# Mutating an antibody Fv against DNA polymerase III subunit chi

The target is the bacterial DNA polymerase III subunit chi: MTQVDFYILKEQAKANRYMLACRLVEKIYHQGRRVFIHTVSNEEARHMDRLLWTFRQGSFVPHAQLQDANSAVTPVIIGCGGDAVEESDVLINLTTDVPNFFSRFERVAEVIDKEPELKTAGRERFRFYRDRGYPLNTHEIS

The starting design is an antibody Fv with a heavy and a light chain: VH: QVQLVQSGAEVKKPGASVKVSCKASGYTFTRHGIHWVRQAPGQRPEWMGWILPYSGSTKYSQKFQDRVNLTRDTSASTVFMELINLRFEDTAIYYCIRDPDFEPWGQGTLVTVSS VL: EIVLTQSPLSLPVTLGQPASISCRSSQDLSALLGGSFLNWFQQRPGQSPRRLIYKASNRDSGVPDRFSGSGSGTDFTLRISRVEAEDIGVYYCMQNLRSQKTFGQGTRLEIK

Computed backbone of the complex, before any changes:
């Protein structure tokens, strides 16, 4: 059963959605879990790939973009618009829509950045899950 | 007022099946999942499974997955739990429970398995 | 499977005195950013369980303020500051982190 966590960046937060995603990935990885990061563009996927190497001194999380990933050895996979059909543990959604494959995952992390249009898209995603009865938890990030 | 009202107590023989109903009221039925939990006398509650009334999707405990079936009737705002091939150890009170708050619980349905 | 171990299993108390119940988890129940997925339930004799505490420390609506929850990670505590007669029953912890929900063994609270 899919559980949904909303991570809402407050106006005073210094992190953006990409930095927050890196923090989530690090915690999920250290829990021994797998992560699929869903992005909308090759530019976002490459940005996340680079940022995971550099976002925190001394952090090392094995990761790869979907086209380069070997799921047997890579616990964190970064997708660009496509589905990673073998992944079913944790989804981090950096896009504005609910992906049609969301329900395969045990847990979905929805990240809501500060920009007004991203907040509006985030409210629509929240409504989607709520109206369908998925468990929802909300976390405000400052 | 949110309520979950279950069907009455049942007495069954080993090898039979039981089907317990759980009627929801006081909220939008399709906006909440329903868990099923059983409690044998003097024992801790034991999670059996979950159903999402919106889609009919289910998740079962590994212990029960071969014997339990959860269904719903959205027009009647009702969930059903069927347990097949009953054994003596299946004697318990069976509860339906609203997700995600785990509140409220139904009043419970005693199922007694005796020869 | 996440195993929850409660202590004590039987807790005789004097009316008006405090009570404390421990729950230890075989796995870390922490949320990714803050909080813990641990709930506390009260089951009075002959009744369905009732939720008291969610996310380790948040008291449910209508639960008296003499009930409090604390702890994080793997170690959690339910406290009753002053036990009243209506508090008799069995108390369960439950983890809500994973899809398969699991409960502690229960702690039976009785008046001496």
């Amino acid at each position: 059963m899919t559980q949904v966590d909303f991570y809402i960046l407050k106006e005073q937060a210094k992190a953006n959605r990409y930095m927050l995603a890196c923090r989530l990935v690090e915690k999920i990885y250290h829990q021994g879990r797998r992560v699929f990061i869903h992005t909308v563009s090759n530019e976002e996927a490459r940005h996340m790939d680079r940022l995971l190497w550099t976002f925190r001194q001394g952090s090392f999380v094995p990761h790869a973009q979907l086209q380069d990933a070997n799921s047997a050895v890579t616990p964190v996979i970064i997708g660009c618009g496509g589905d990673a059909v073998e992944e079913s543990d944790v989804l981090i959604n950096l896009t504005t829509d609910v992906p049609n494959f969301f329900s395969r995952f045990e847990r979905v992390a929805e990240v809501i950045d500060k920009e007004p249009e991203l907040k509006t898209a985030g409210r629509e995603r929240f409504r989607f899950y709520r109206d369908r009865g998925y468990p929802l938890n909300t976390h405000e990030i400052s | 007022q949110v309520q979950l009202v279950q069907s009455g107590a049942e007495v069954k023989k080993p090898g039979a099946s039981v089907k317990v109903s759980c009627k929801a009221s006081g909220y939008t039925f399709t906006r909440h999942g329903i868990h099923w939990v059983r409690q044998a006398p003097g024992q801790r509650p034991e999670w059996m499974g979950w159903i999402l009334p919106y889609s009919g999707s289910t998740k079962y405990s590994q212990k029960f997955q071969d014997r339990v079936n959860l269904t719903r009737d959205t027009s009647a705002s009702t969930v059903f739990m069927e347990l097949i091939n009953l054994r003596f150890e299946d004697t318990a009170i069976y509860y339906c429970i609203r997700d995600p708050d785990f509140e409220p619980w139904g009043q419970g349905t005693l199922v007694t398995v005796s020869s | 499977e996440i195993v929850l171990t409660q202590s004590p299993l039987s807790l005789p108390v004097t009316l008006g005195q405090p009570a404390s119940i421990s729950c230890r988890s075989s796995q870390d129940l922490s949320a990714l950013l803050g909080g813990s997925f641990l709930n506390w339930f009260q089951q009075r004799p002959g009744q369905s369980p009732r939720r008291l505490i969610y996310k380790a420390s948040n008291r449910d609506s209508g639960v008296p303020d003499r009930f409090s929850g604390s702890g994080s990670g793997t170690d959690f505590t339910l406290r009753i500051s002053r036990v009243e007669a209506e508090d008799i029953g069995v108390y369960y912890c439950m983890q809500n982190l994973r899809s398969q929900k699991t409960f502690g063994q229960g702690t039976r609270l009785e008046i001496k």

Residues are numbered sequentially along each chain, not by an antibody scheme. All structures and binding changes described here are computational predictions rather than experimental observations.

The site has three main parts. The heavy chain meets target Met1 and the stretch from Arg130 to Pro135, where a helix runs into a loop. Light CDR-L1 sets two leucines against a hydrophobic patch formed by target Tyr7, Leu24, Ile28 and Ile141. Light CDR-L3 faces a polar region where target Glu106 lies near Gln3, Arg33 and Arg107.

## Heavy Leu52→Asn + light Ser99→Arg

With heavy Leu52→Asn + light Ser99→Arg, computed binding goes down sharply from the start. In the starting design, heavy Leu52 in CDR-H2 rests on target Gly133 and Tyr134, while light Ser99 in CDR-L3 hydrogen-bonds to target Met1 and Glu106. The candidate has no reliable pose. Polar asparagine may be a poor substitute for leucine, but either mutation could be responsible, and neither is kept.

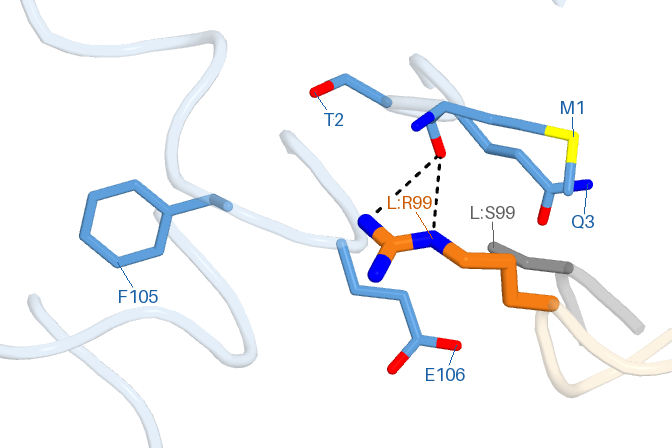
Light Ser99→Arg near target Met1, Phe105 and Glu106, with the old side chain gray, the new one orange and target residues blue. The close-ups each come from a single predicted structure, whose polar contacts are dashed; the text follows the consensus of the predictions, so the two can differ.

## Heavy Tyr54→Leu + light Lys55→Gln

Heavy Tyr54→Leu + light Lys55→Gln sends computed binding far down from the start. At heavy 54 in CDR-H2, leucine still lies against target Arg132. At light 55 in CDR-L2, glutamine only grazes target Asn137, to which lysine donates a hydrogen bond. Losing that bond may matter, as may losing an aromatic ring beside an arginine. The starting design stays.

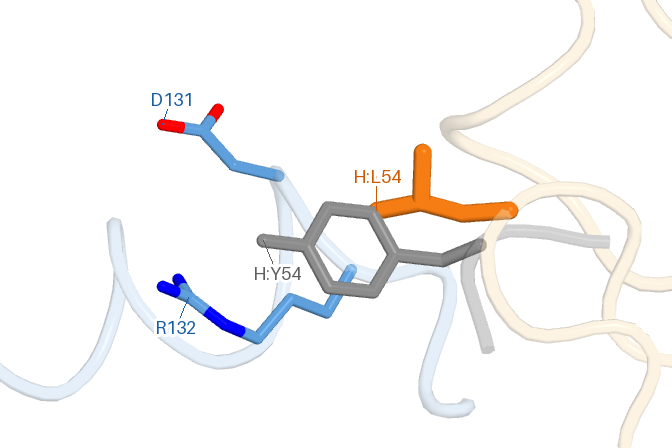
Heavy Tyr54→Leu beside target Asp131 and Arg132.

## Light Phe37→Ser + light Ser99→Arg

Computed binding goes up with light Phe37→Ser + light Ser99→Arg, and both mutations are carried forward in the best design so far. In CDR-L1, light Ser37 gives up the phenylalanine's contact with target Asn137. Light Arg99 keeps the backbone hydrogen bond to target Glu106, adds packing against it, and bonds to the backbone of target Phe105 instead of Met1.

The longer reach of arginine may help, or removing a bulky ring may let CDR-L1 settle; this pair cannot separate the two. Since light Arg99 is tolerated here, heavy Leu52→Asn becomes the likelier cause of the first candidate's drop.

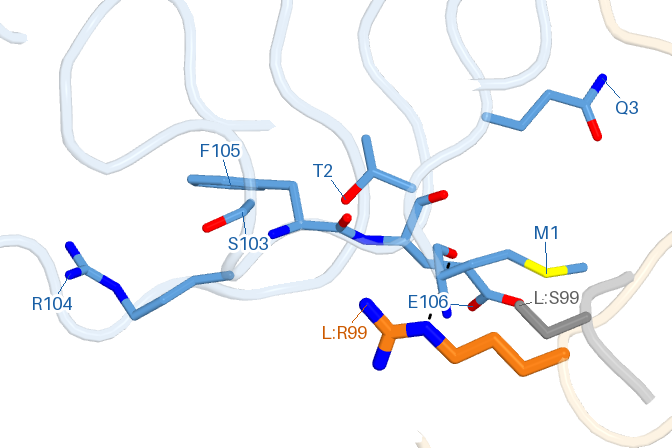
Light Ser99→Arg with target Met1, Arg104, Phe105 and Glu106.

## Light Arg99→Glu

Light Arg99→Glu leaves computed binding about level with the best design so far. Glutamate loses the contacts with target Phe105 and Glu106 and hydrogen-bonds to the backbone of target Met1. Tolerance of a charge reversal suggests that positive charge is not essential here. Arginine is retained.

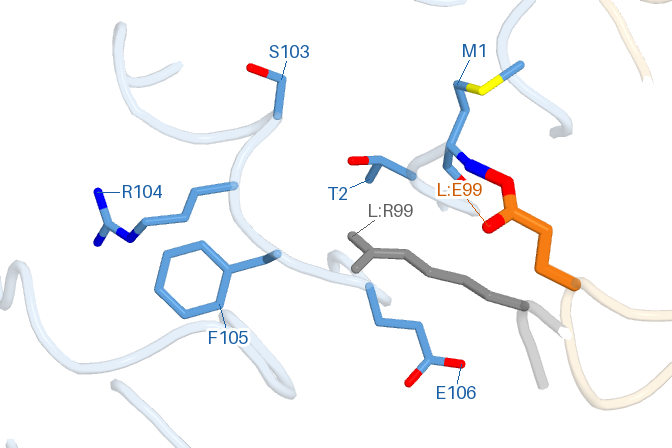
Light Arg99→Glu near target Met1, Phe105 and Glu106.

## Light Asn96→Ser + light Arg98→Phe

For light Asn96→Ser + light Arg98→Phe, computed binding goes down steeply, and the pair is discarded. Beforehand, light Asn96 only brushes target Gln3, whereas light Arg98 lies against target Arg33 and forms a salt bridge with Glu106. The candidate cannot be placed with confidence. Phenylalanine cannot form an ion pair, which is a plausible cause, although the serine may contribute.

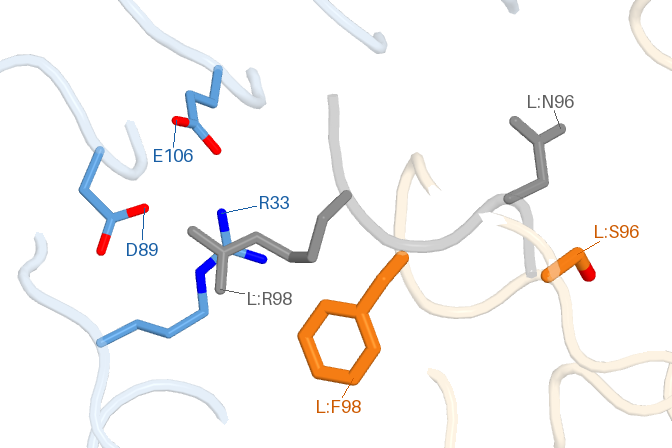
Light Arg98→Phe and light Asn96→Ser with target Arg33, Asp89 and Glu106.

## Light Arg98→Gln

Light Arg98→Gln alone takes computed binding far down, so arginine stays. Again no dependable pose emerges. Glutamine is polar but shorter and uncharged, so polarity alone appears insufficient. The arginine's packing and its salt bridge to target Glu106 probably outweigh any repulsion from nearby target Arg33.

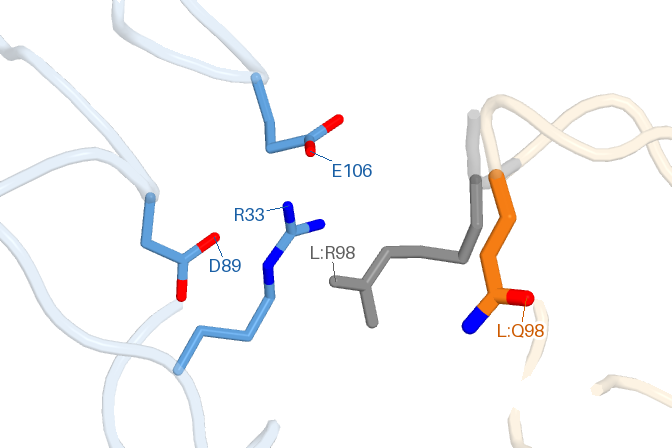
Light Arg98→Gln beside target Arg33, Asp89 and Glu106.

## Light Ser30→Gln

Computed binding is essentially unchanged by light Ser30→Gln, which is not adopted. Both residues make only glancing contact with target Gln31. The longer side chain apparently finds nothing more to hold from this CDR-L1 position.

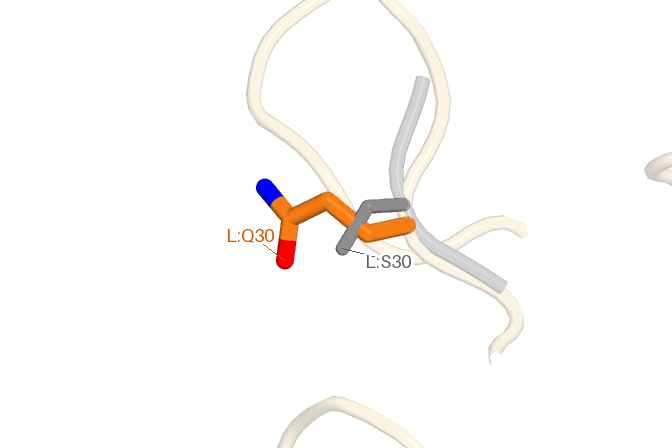
Light Ser30→Gln, with no target residue close enough to be drawn.

## Heavy Arg31→Ser + light Arg99→Ser

Heavy Arg31→Ser + light Arg99→Ser brings computed binding down by a wide margin and is set aside. Heavy Arg31 in CDR-H1 forms a salt bridge with target Asp131, while serine there scarcely reaches the surface. Light Ser99 loses the bond to target Phe105 but holds Glu106 with hydrogen bonds. Because light 99 has already tolerated glutamate, the missing heavy-chain salt bridge is the more likely cause.

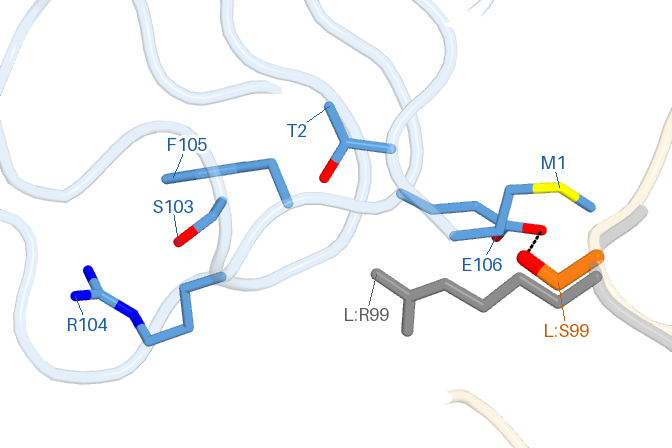
Light Arg99→Ser near target Met1, Phe105 and Glu106.

## Heavy Arg31→His + light Asn96→Ser

With heavy Arg31→His + light Asn96→Ser, computed binding goes down sharply, and neither is kept. No trustworthy pose shows the new contacts. Histidine is shorter than arginine and mostly neutral, so it would be a weak partner for target Asp131. However, light Asn96→Ser has now appeared in two large drops and cannot be cleared, despite the asparagine's marginal contact with target Gln3.

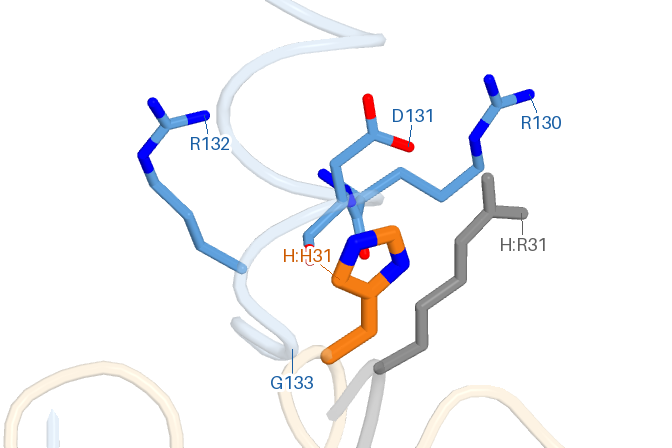
Heavy Arg31→His, laid onto the earlier design's pose, with target Arg130, Asp131, Arg132 and Gly133.

## Light Ala31→Trp

Light Ala31→Trp moves computed binding up and joins light Ser37 and Arg99 in the best design so far. Alanine at this CDR-L1 position hardly reaches target Gln31. Tryptophan spreads across target Gln31, Arg33, Val90 and Arg107. Nearby, light Asn96 gains a backbone hydrogen bond to target Gln3, while light Leu33 loses some packing and light Arg99 loses its bond to target Phe105.

This single mutation can take the credit. The broad indole ring probably suits the surface because it can cover both a nonpolar valine and the long side chains of glutamine and arginine, without adding charge to an already positive patch.

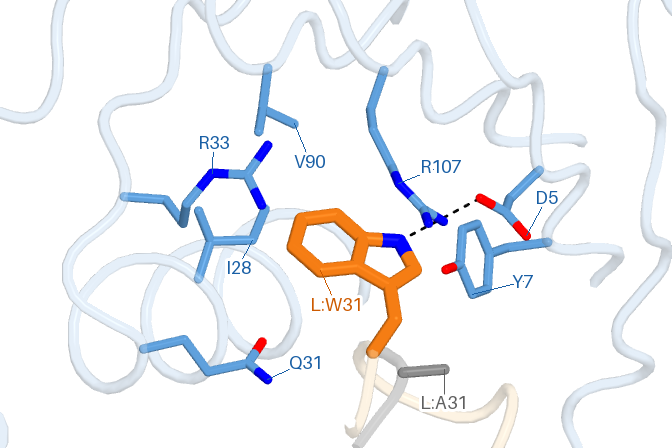
Light Ala31→Trp among target Gln31, Arg33, Val90 and Arg107.

## Heavy Arg31→Asn + heavy Leu52→Arg

Heavy Arg31→Asn + heavy Leu52→Arg drives computed binding far down from the best design so far and is dropped. Heavy Asn31 touches target Arg130 but has no salt bridge to Asp131. Heavy Arg52 keeps the contacts with target Gly133 and Tyr134, reaches Met1, and hydrogen-bonds to the backbone of Arg132. These additions do not rescue the candidate. The lost ion pair may dominate, or arginine may be costly to bury in place of leucine.

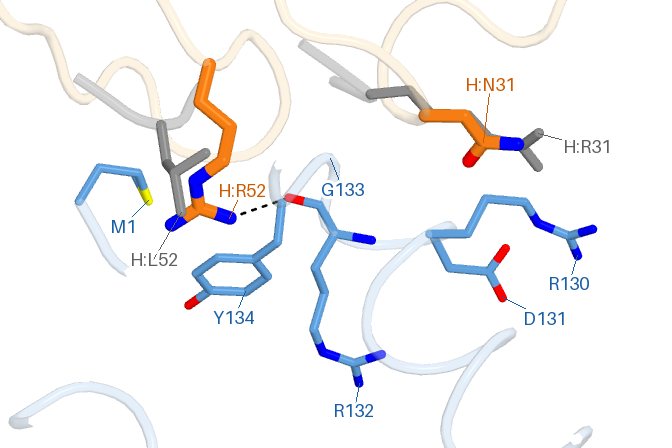
Heavy Leu52→Arg and heavy Arg31→Asn with target Met1 and Arg130 through Tyr134.

## Light Arg99→Ser

On its own, light Arg99→Ser holds computed binding about steady, and arginine remains. Serine preserves the backbone hydrogen bond to target Glu106 and trades packing on that residue for another hydrogen bond.

This result strengthens the case against heavy Arg31→Ser in the earlier pair. It also hints that light Phe37→Ser contributed to the first gain. Both readings are tentative, because light Trp31 was absent from those candidates.

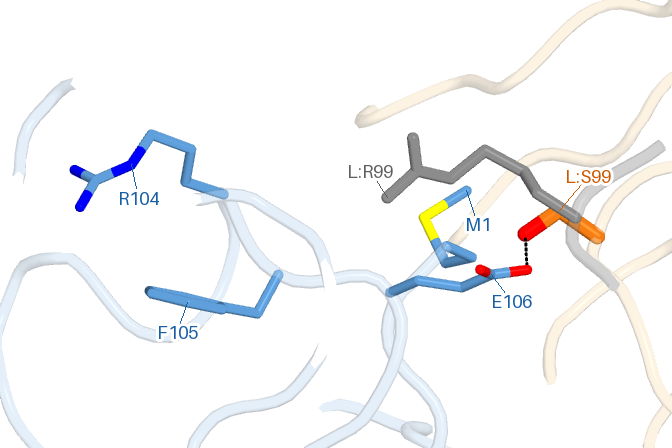
Light Arg99→Ser beside target Met1, Arg104, Phe105 and Glu106.

## Heavy Pro100→Asp

Computed binding shows little change with heavy Pro100→Asp, so proline stays. Proline in CDR-H3 rests on target Pro135, whereas aspartate makes no lasting contact. The original contact may be worth little, or new packing elsewhere, including light Leu33 against target Leu24 and Lys27, may offset its loss.

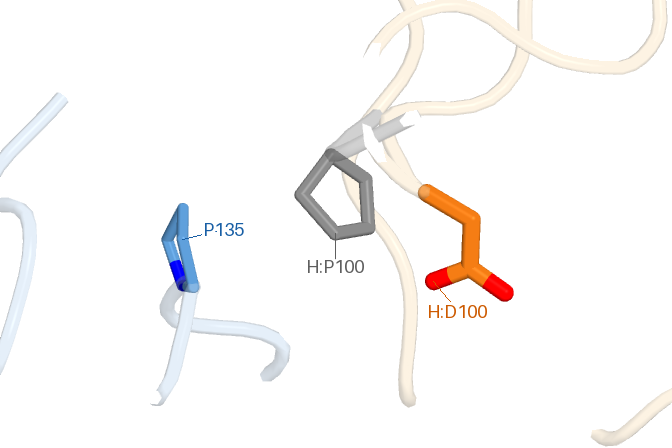
Heavy Pro100→Asp next to target Pro135.

## Heavy Leu52→Ala + light Leu32→Phe

After heavy Leu52→Ala + light Leu32→Phe, computed binding goes down steeply, and both leucines are retained. Heavy Leu52 covers target Gly133 and Tyr134, and light Leu32 sits against target Lys27 and Ile28. Neither replacement keeps a stable contact. The antibody shifts on the target, and the backbone hydrogen bonds from CDR-L3 to target Gln3 and Arg107 disappear. Alanine may be too small, phenylalanine too bulky, or both.

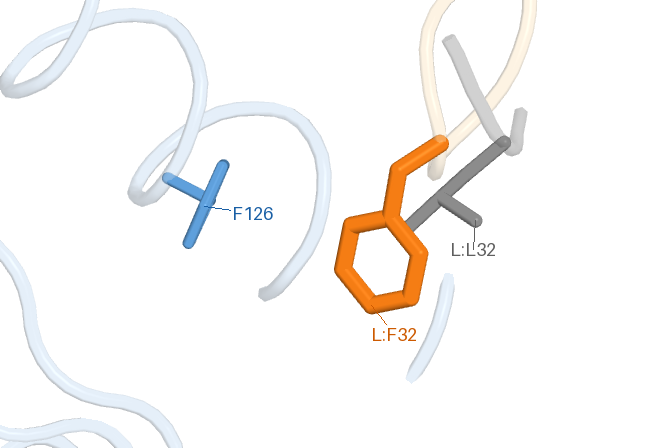
Light Leu32→Phe with target Phe126, the old binder laid onto the new pose.

## Heavy Tyr54→Pro

Heavy Tyr54→Pro takes computed binding down and is not kept. Proline still touches target Arg132, but contacts elsewhere are lost, including the packing of heavy Arg31 on target Asp131. Its rigid backbone may reshape CDR-H2. A preference for an aromatic ring against the target arginine would also fit both this result and the earlier leucine candidate.

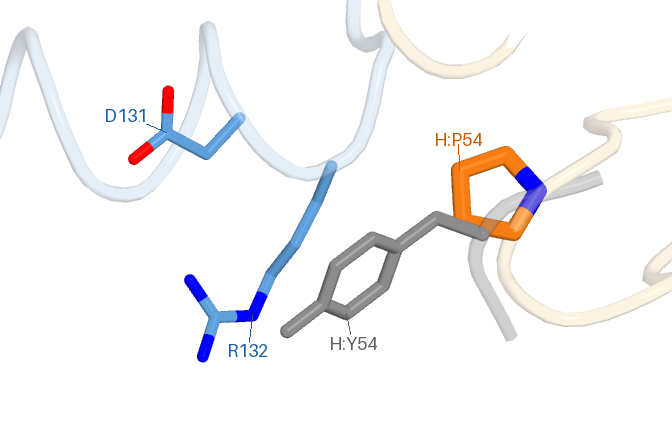
Heavy Tyr54→Pro beside target Asp131 and Arg132.

## Light Arg98→Ile

Computed binding goes down with light Arg98→Ile, which is rejected. Isoleucine merely skims target Arg107, giving up the packing on Arg33 and the salt bridge to Glu106. Neighbouring light Arg99 also loses its backbone hydrogen bond to target Glu106. As with phenylalanine and glutamine, an uncharged side chain seems unable to do the arginine's job.

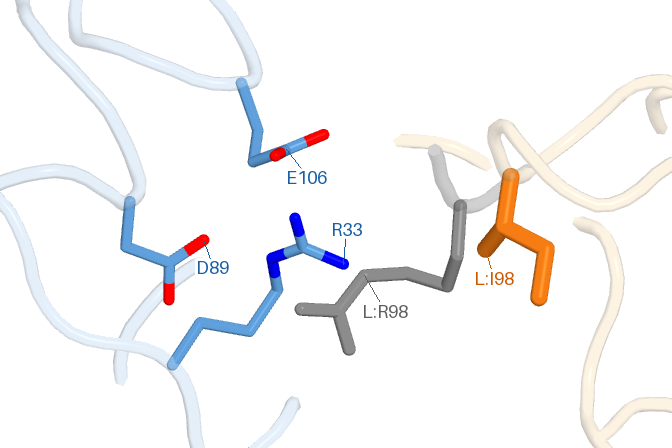
Light Arg98→Ile near target Arg33, Asp89 and Glu106.

## Light Ala31→Trp + light Phe37→Ser + light Ser99→Arg

The best design overall carries these three mutations: VH: QVQLVQSGAEVKKPGASVKVSCKASGYTFTRHGIHWVRQAPGQRPEWMGWILPYSGSTKYSQKFQDRVNLTRDTSASTVFMELINLRFEDTAIYYCIRDPDFEPWGQGTLVTVSS VL: EIVLTQSPLSLPVTLGQPASISCRSSQDLSWLLGGSSLNWFQQRPGQSPRRLIYKASNRDSGVPDRFSGSGSGTDFTLRISRVEAEDIGVYYCMQNLRRQKTFGQGTRLEIK

Its computed binding is far above that of the starting design, and its interface is predicted with confidence.

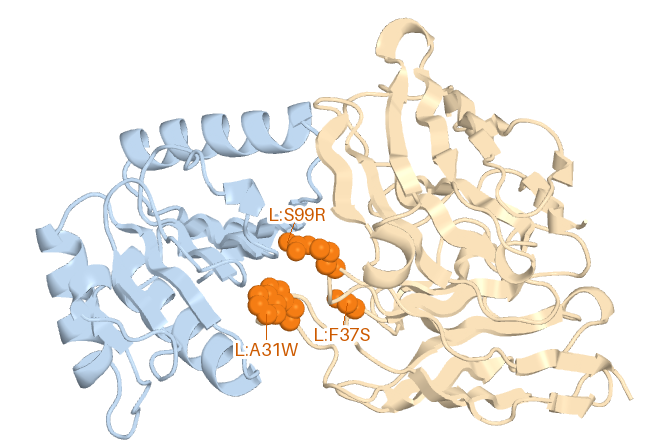
The whole final complex, with the target pale blue, the antibody pale orange and side chains that differ from the start as orange spheres.

## What the predictions favor against this target

The predictions favor long, positive side chains opposite two target acids: light Arg98 at Glu106 and heavy Arg31 at Asp131. Single mutations establish the case for light Arg98, while the case for heavy Arg31 rests on paired ones. They also favor a large aromatic, tryptophan, at light 31, covering target Gln31, Arg33, Val90 and Arg107, and tyrosine at heavy 54 against target Arg132.

On less direct evidence, they favor keeping leucines at heavy 52 and light 32, lysine at light 55, asparagine at light 96 and serine at light 37. There is more freedom at light 99, where arginine, glutamate and serine fare alike, and light 30 and heavy 100 each tolerate the one substitution tried.

The changes to avoid, by these predictions, are neutralizing either salt-bridging arginine, putting proline at heavy 54, and resizing the leucines at heavy 52 and light 32 together.